# Mutating an antibody Fv against ribosomal protein bS18

The target is the bacterial small ribosomal subunit protein bS18.

Target sequence (residues cited without a prefix): MKRIISKKSNRIFKPKPCFFHVEKIKYIDYKDVELVSKYINNHGKILSSKITGNCAKHQRLISNVIKRARIMALIPFISERIRK

Starting Fv (heavy chain H: and light chain L:, each numbered sequentially): VH: EVQLLESGGGLVQPGGSLRLSCAASGFTSDYDLESWVRQAPGKGLEWVSSILLSTGATYYADSVKGRFTISRDNSKNTLYLQMNSLRAEDTAVYYCARTNLLPWVPDPSSYVWGQGTTVTVSS VL: QAVLTQPASLSASPGASASLTCTLRSGISVGLRFIYWYQQKPGSPPQYLLRYLSEARKQQGSGVPSRFSGSKDASANAGILLISGLQSEDEADYYCMILKNNILVFGGGTKLTVL

Structure prediction before any mutation:
Amino acid sequence: MKRIISKKSNRIFKPKPCFFHVEKIKYIDYKDVELVSKYINNHGKILSSKITGNCAKHQRLISNVIKRARIMALIPFISERIRK
Amino acid sequence: EVQLLESGGGLVQPGGSLRLSCAASGFTSDYDLESWVRQAPGKGLEWVSSILLSTGATYYADSVKGRFTISRDNSKNTLYLQMNSLRAEDTAVYYCARTNLLPWVPDPSSYVWGQGTTVTVSS
Amino acid sequence: QAVLTQPASLSASPGASASLTCTLRSGISVGLRFIYWYQQKPGSPPQYLLRYLSEARKQQGSGVPSRFSGSKDASANAGILLISGLQSEDEADYYCMILKNNILVFGGGTKLTVL
């Protein structure tokens, strides 16, 4: 959604295009561990769309990729053993 | 701290075989990627082969596929490179190196290189 | 067509700064990947210096002075290693590297001369 608010007391808010749209990326290989890991924090939790800037479609894509990588033991779920 | 030590280099005739070893001391992580990287005399670094510890998946440069085999003995914390059908172009110092694929691993010891072992393929 | 392109050589004076570039091939975005930097002195193995994805995700190698730092130039699709306060001991070969599909891809290296 998004609308132009012309009055000074109201801010115009328009979300940035997501990185996937800007770079025209249609696919991320769940087996590319370093690339997939860009979208998780140091405890293995998936970063929110507010932090990643991904649109809803691409945030769902990356979440599914991460979940598959976890099941295949390529990245951790959440682990205290990922120290430092 | 992690230390890597290569061994098994030497002088060999073309067509011959060698097996390199890389003994690691210290801690390993399942998400470590262990690699062989070589450097021919006066040349730059060339990736040869890797193994991902979490899955055991192996990767090879096109120049060595079918001739070299990477493996790991986890109980001995030792990486191997079996090199068959050696050619003069395989002459290099061979390093083992470790990289961790997870962006939050702060321990720089997960990004170490060994001292290298020299392989010379010459008639 | 090289995946990573580095200038073959660079010279700078003691006390000055050197900016070493590592340009990725068209089609591989510098914004998606850690750029790893290694220093190699003659007769020695490469030494890990640092890796840089973003200011929030970077790592200095053990014992590597803070005068070594990483950054990126998105418009040039390049990673950058900045060495400030150059010392004679910084004279070395410098290699950049990326992980692509879980394999290591090295640049050709830059020979830094400190005069």

All structures and binding outcomes here are computed predictions, not measurements.

1. The binder carrying L:F34R + L:R57W is predicted to underperform the starting design. Originally, L:F34 in CDR-L1 rests against E34, and L:R57 in CDR-L2 hydrogen-bonds to the backbone of K38 and I40. Tryptophan probably cannot reproduce those bonds, but the variant has no reliable pose, and either mutation could be responsible. Neither is kept.

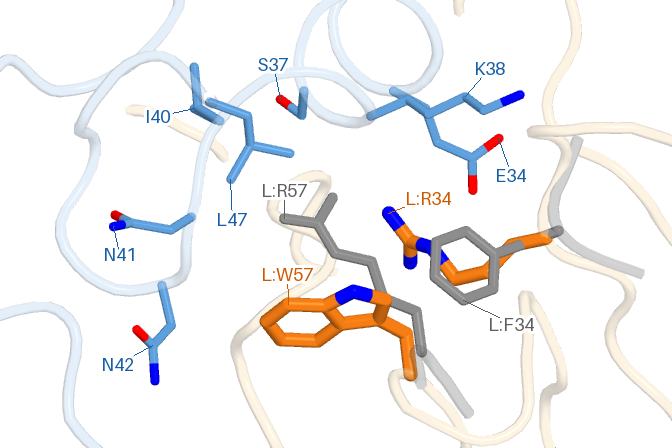
L:R57W + L:F34R, overlaid on the earlier pose near E34, K38 and I40, with old side chains gray, new ones orange and target residues blue. In every panel, a dashed line is a polar contact in that particular model; a bond that most other predictions lack is treated as absent in the text.

2. With L:R33N, predicted binding deteriorates relative to the starting design. L:R33 in CDR-L1 forms a salt bridge with D32, whereas the mutant cannot be placed on the target with confidence. Asparagine is shorter and uncharged, so loss of the ion pair is the likely cause. Arginine stays.

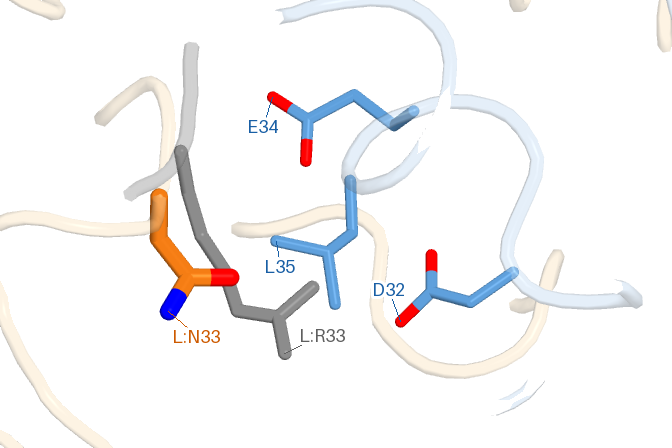
L:R33N beside target residues D32, E34 and L35.

3. It would seem that L:S29E + L:F34L leaves predicted affinity lower than at the start. In CDR-L1, L:S29 only grazes F19 and E23, while L:F34 lies against E34. The new contacts are uncertain. Glutamate might repel E23, and leucine might cover E34 less well than a flat ring does. Both mutations are dropped.

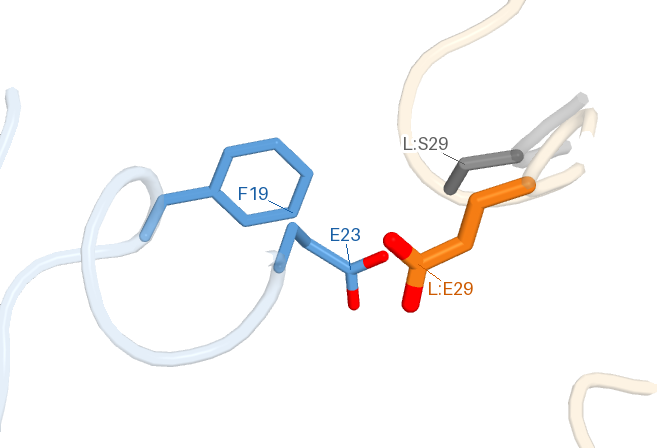
L:S29E, overlaid on the earlier pose near F19 and E23.

4. L:R33L brings computed binding down against the starting design and is discarded. No dependable pose emerges. Leucine can mimic the nonpolar stem of arginine but cannot form its salt bridge with D32. Since a polar and a nonpolar replacement both fall short, the positive charge appears to matter.

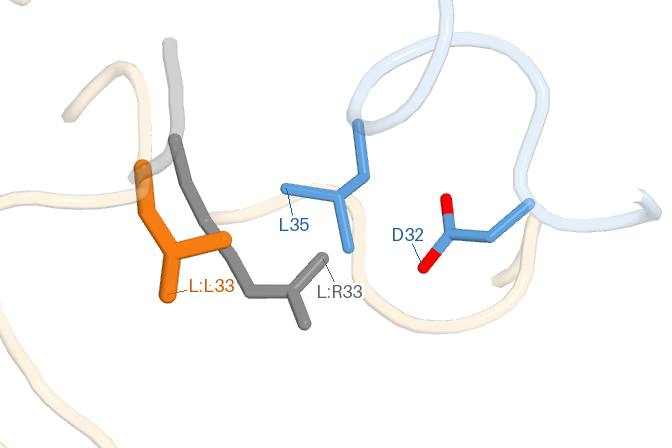
L:R33L beside target residues D32 and L35.

5. The H:W104V + H:P106E variant is predicted to bind less strongly than the starting design. In CDR-H3, H:W104 spreads across I40, N41, N42, P76 and I82, and H:P106 touches K84. The variant's placement is unresolved. Valine may be too small for so broad a patch, and removing proline may loosen the loop. The pair is set aside.

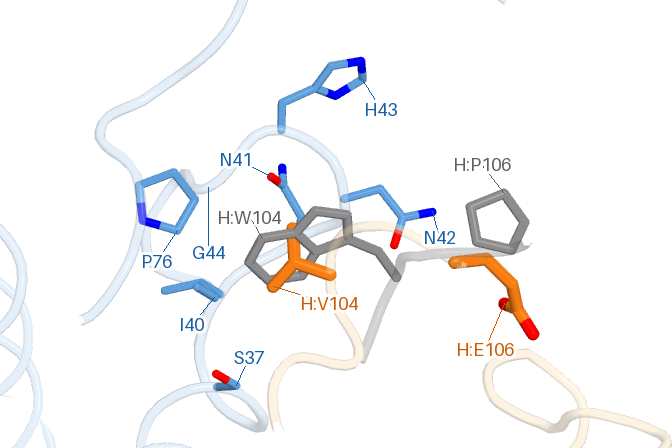
H:W104V + H:P106E near target residues I40, N41, N42 and P76.

6. Carrying H:F27Y + L:N102D, the binder is expected to underperform the starting design. H:F27 in CDR-H1 has no consistent target contact, but L:N102 in CDR-L3 hydrogen-bonds to the backbone of K31 and V33. Aspartate lacks the amide's hydrogen-bond donor and would bring negative charge near D32. Without a trustworthy pose or separate tests, this explanation remains tentative. Neither mutation is retained.

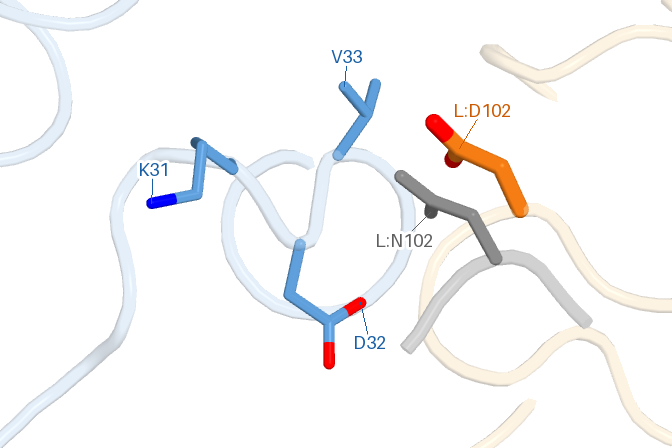
L:N102D beside target residues K31, D32 and V33.

7. With H:F27R, predicted binding improves relative to the starting design. Neither phenylalanine nor arginine at this CDR-H1 position touches the target consistently, so the contacts do not explain the gain. The variant becomes the best design so far, and H:R27 is carried forward.

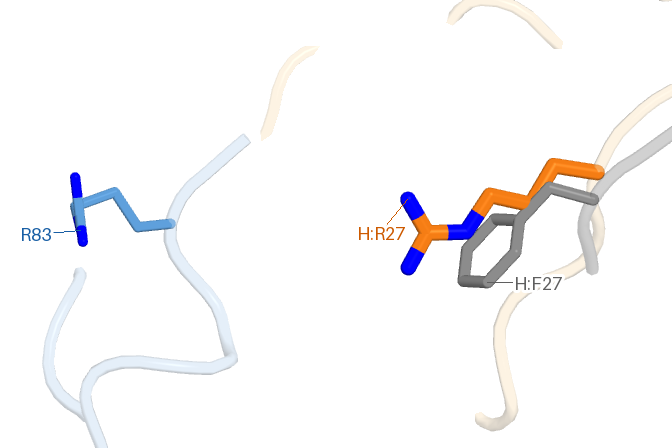
H:F27R with target residue R83.

8. L:L32V + L:Y36G appears to leave computed affinity far below that of the best design so far. In CDR-L1, L:L32 nestles against F19, I25, L35 and K38, and L:Y36 hydrogen-bonds to E34. The variant yields no convincing pose. Valine has less reach into the largely nonpolar patch and glycine has no side chain to offer E34, so two anchors may be weakened at once. Both mutations are rejected.

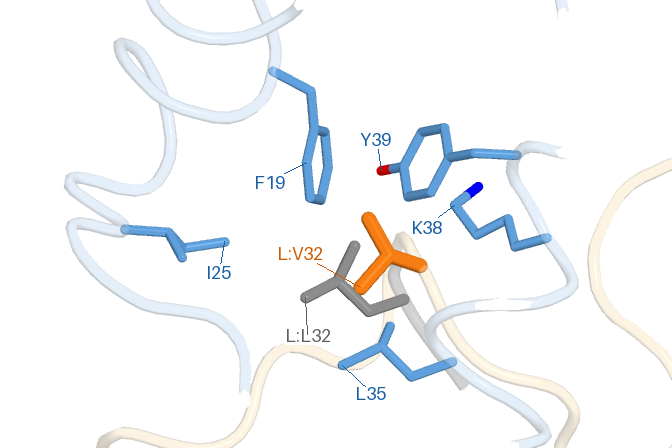
L:L32V, overlaid on the earlier pose near F19, I25, L35 and K38.

9. H:Y31L + L:R33Q sends predicted binding sharply down from the best design so far. H:Y31 in CDR-H1 lies against L74, I75 and P76, and L:R33 pairs with D32. Their replacements cannot be positioned reliably. Glutamine again removes the charge facing D32, and leucine gives up a broad aromatic surface, though the cost of each is unknown. Neither is kept.

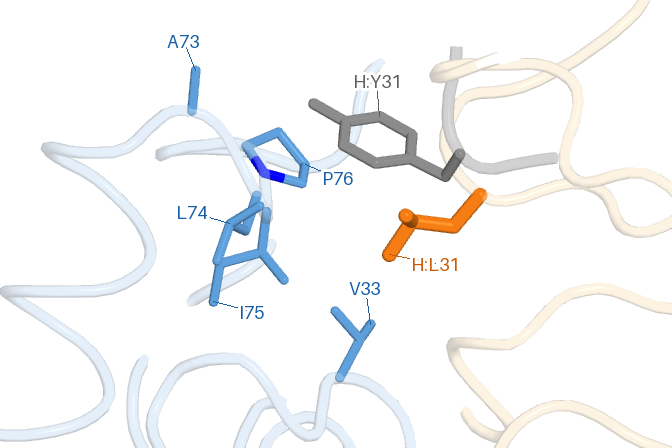
H:Y31L near target residues L74, I75 and P76.

10. The H:D30K + H:T55V variant is predicted to bind more strongly than the best design so far. H:D30 in CDR-H1 has no regular partner, whereas lysine forms a salt bridge with E80. Neighboring H:Y31 also gains packing and a hydrogen bond with E80. In CDR-H2, H:T55 touches L74, while valine, with a methyl in place of the hydroxyl, contacts both A73 and L74. Charge pairing and a better nonpolar match may each contribute, and both mutations are carried forward.

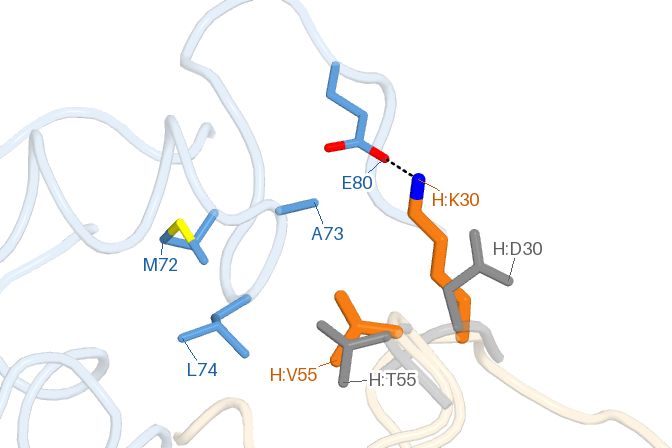
H:D30K + H:T55V with target residues M72, A73, L74 and E80.

11. The binder with L:L32Y + L:N102K is modelled to underperform the best design so far by a wide margin. The mutations replace the leucine seated on F19, I25 and L35 and the asparagine bonded to the backbone of K31 and V33. No clear binding geometry results. Tyrosine may be too bulky for the first site, and lysine too long to preserve the bonds at the second. Both are dropped.

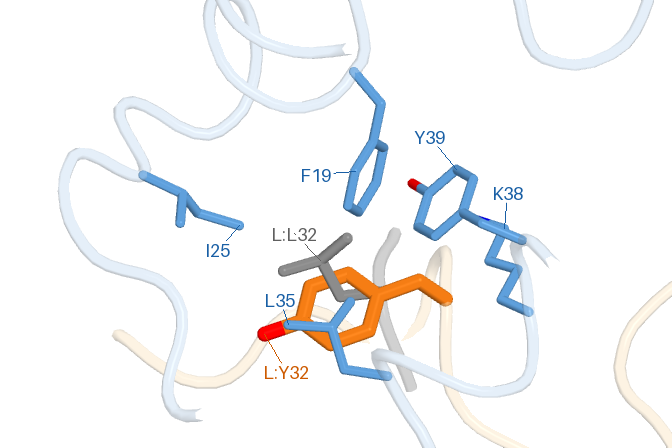
L:L32Y among target residues F19, I25, L35, K38 and Y39.

12. With L:S29Y + L:R33H, computed binding deteriorates relative to the best design so far. L:S29, which by now hydrogen-bonds to E23, gives way to a tyrosine that lies on F19, E23 and I25 and bonds to the E23 backbone. Histidine, however, loses the D32 salt bridge and finds no lasting contact. Nearby, L:L32 trades I25 for K38, and L:Y36 gains packing against E34. The added contacts plausibly fail to repay the lost ion pair, and the variant is set aside.

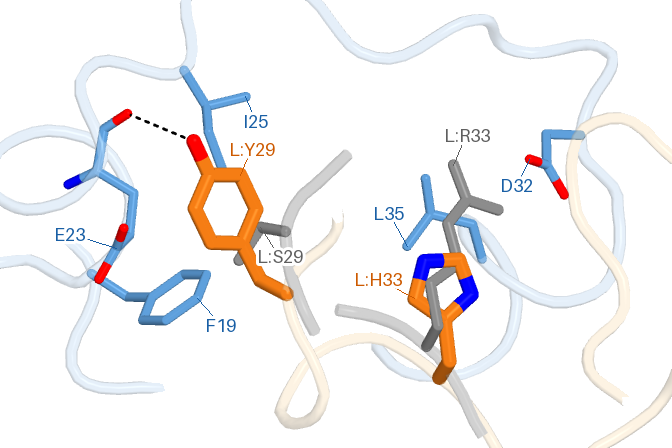
L:S29Y + L:R33H near target residues F19, E23, I25 and D32.

13. It would seem that H:P103A + L:S29N lifts predicted affinity above that of the best design so far. In CDR-H3, H:P103 simply rests on S37. Alanine touches both S37 and K38 and hydrogen-bonds to S37 through its backbone, and H:L101 gains a backbone bond to S37 too. Replacing proline frees a backbone NH and relaxes the loop's geometry, which may permit these bonds. Meanwhile, L:N29 keeps the hydrogen bond to E23 and adds packing against E23 and I25. Either mutation could supply the gain, and both are kept.

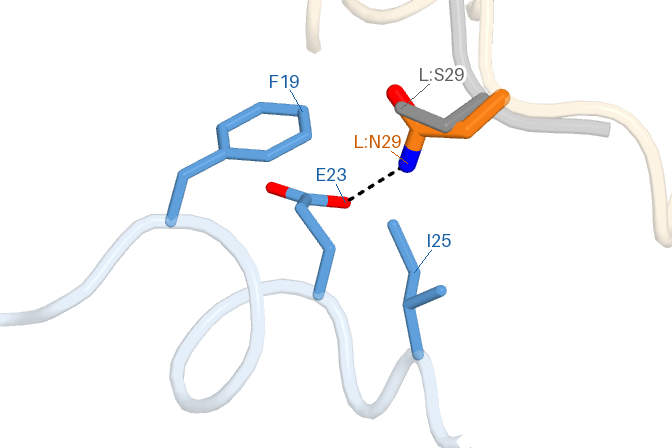
L:S29N beside target residues F19, E23 and I25.

14. H:V55S takes modelled binding down from the best design so far. Valine sits against A73 and L74, which the smaller, polar serine only brushes. This single mutation suggests that nonpolar bulk at this CDR-H2 position suits the two aliphatic target residues. Valine stays.

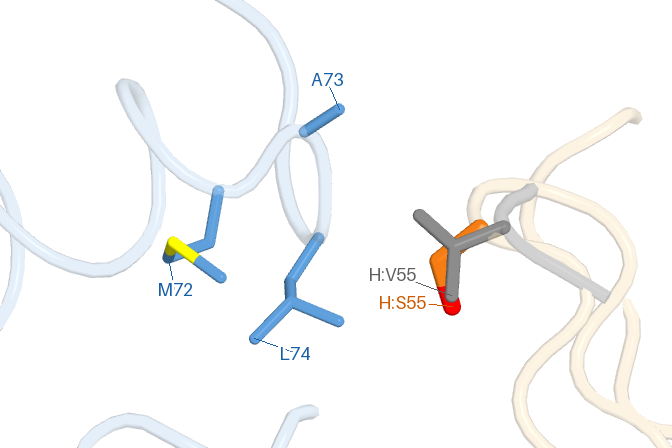
H:V55S beside target residues M72, A73 and L74.

15. The H:S54D + L:L32A variant is predicted to bind far less strongly than the best design so far. H:S54 in CDR-H2 skims A73 and L74, and aspartate settles against L74. L:A32 retains leucine's contact with F19 and its backbone hydrogen bond to K38, but no longer reaches I25 or L35. The binder also shifts. H:W104 trades I82 for P76, and E23 gains a backbone hydrogen bond from L:N29 and a salt bridge from L:R33, but H:K30 loses E80 and H:V55 loses A73. Shrinking the hydrophobic anchor may unseat the interface, although the aspartate could share the blame. Neither mutation is retained.

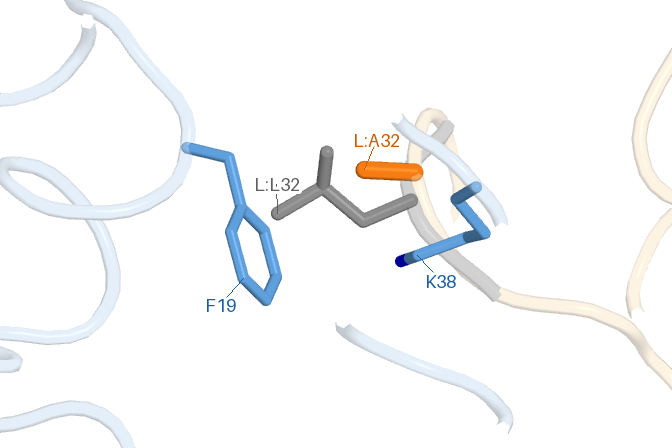
L:L32A near F19 and K38, with the old binder overlaid on the new pose.

16. The binder carrying H:W104Y + L:L53E is predicted to outperform the best design so far. Tyrosine preserves tryptophan's contacts with I40, N41, N42 and I82. In CDR-L2, glutamate lies against K38 as leucine does and adds a salt bridge to it, while L:F34 also gains contact with K38. The new ion pair is an attractive explanation, but the mutations are not tested apart. Both are carried forward.

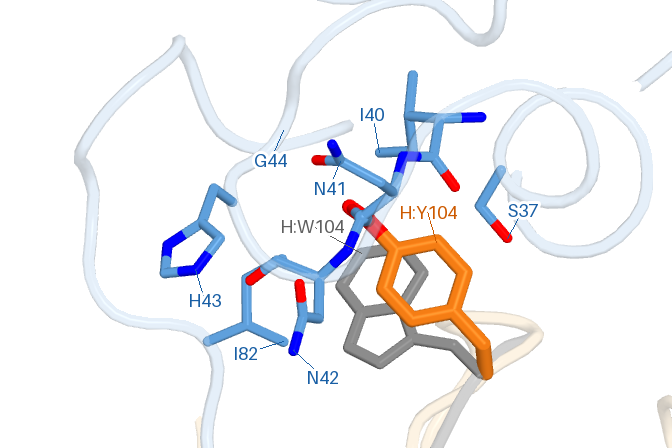
H:W104Y among target residues I40, N41, N42 and I82.

17. With L:L32I, predicted binding deteriorates relative to the best design so far. Like leucine, isoleucine touches F19, I25 and L35 and makes a backbone hydrogen bond to K38, so the contacts do not account for the decline. Branching closer to the backbone may simply fit less comfortably. Leucine stays.

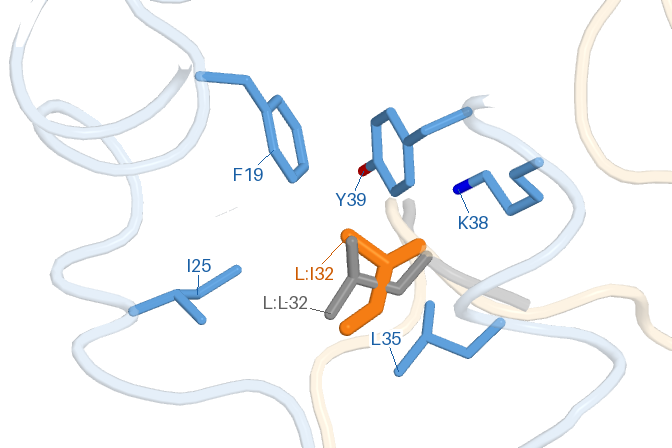
L:L32I among target residues F19, I25, L35 and K38.

The best design overall is variant 16, which is predicted to bind far better than the start and has a confidently modelled interface. It carries H:F27R + H:D30K + H:T55V + H:P103A + H:W104Y + L:S29N + L:L53E.

Final sequence: VH: EVQLLESGGGLVQPGGSLRLSCAASGRTSKYDLESWVRQAPGKGLEWVSSILLSVGATYYADSVKGRFTISRDNSKNTLYLQMNSLRAEDTAVYYCARTNLLAYVPDPSSYVWGQGTTVTVSS VL: QAVLTQPASLSASPGASASLTCTLRSGINVGLRFIYWYQQKPGSPPQYLLRYESEARKQQGSGVPSRFSGSKDASANAGILLISGLQSEDEADYYCMILKNNILVFGGGTKLTVL

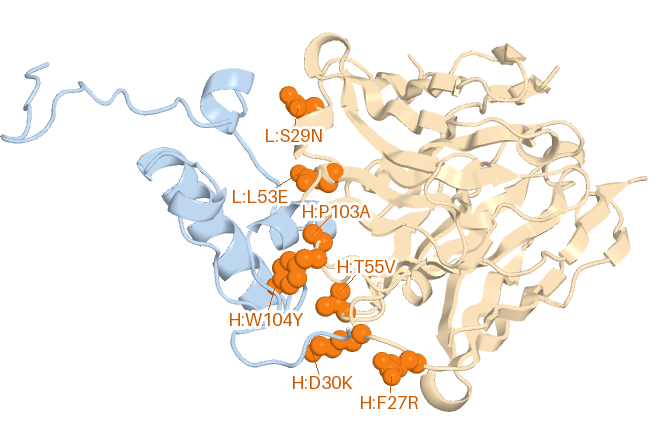
The whole final complex, with the target pale blue, the binder pale orange and side chains that differ from the start as orange spheres.

Against bS18, the predictions favor well-fitted nonpolar anchors surrounded by complementary charges. The anchors are leucine at L:32 for F19, I25 and L35, a small hydrophobe at H:55 for A73 and L74, and probably aromatic rings at H:31 for L74 to P76, at H:104 for I40 to N42 and I82, and at L:34 for E34 and K38. Charge is matched locally: positive L:R33 and H:K30 face D32 and E80, while negative L:E53 and H:D107 face K38 and K84.

Hydrogen bonds complete the modelled interface. L:N29 and L:Y36 engage E23 and E34, L:R57 and L:N102 hold the target's backbone, and the CDR-H3 backbone meets S37 with alanine at H:103. Arginine is favored over phenylalanine at H:27 for no evident reason, despite lying near the like-charged R83.

The predictions argue most directly against removing the charge at L:33, placing serine at H:55, or exchanging L:L32 even for its isomer. Paired mutations also caution, less conclusively, against shrinking or enlarging L:L32, replacing the interface aromatics with smaller nonaromatic residues, and disturbing the side chains that bond to the target's backbone.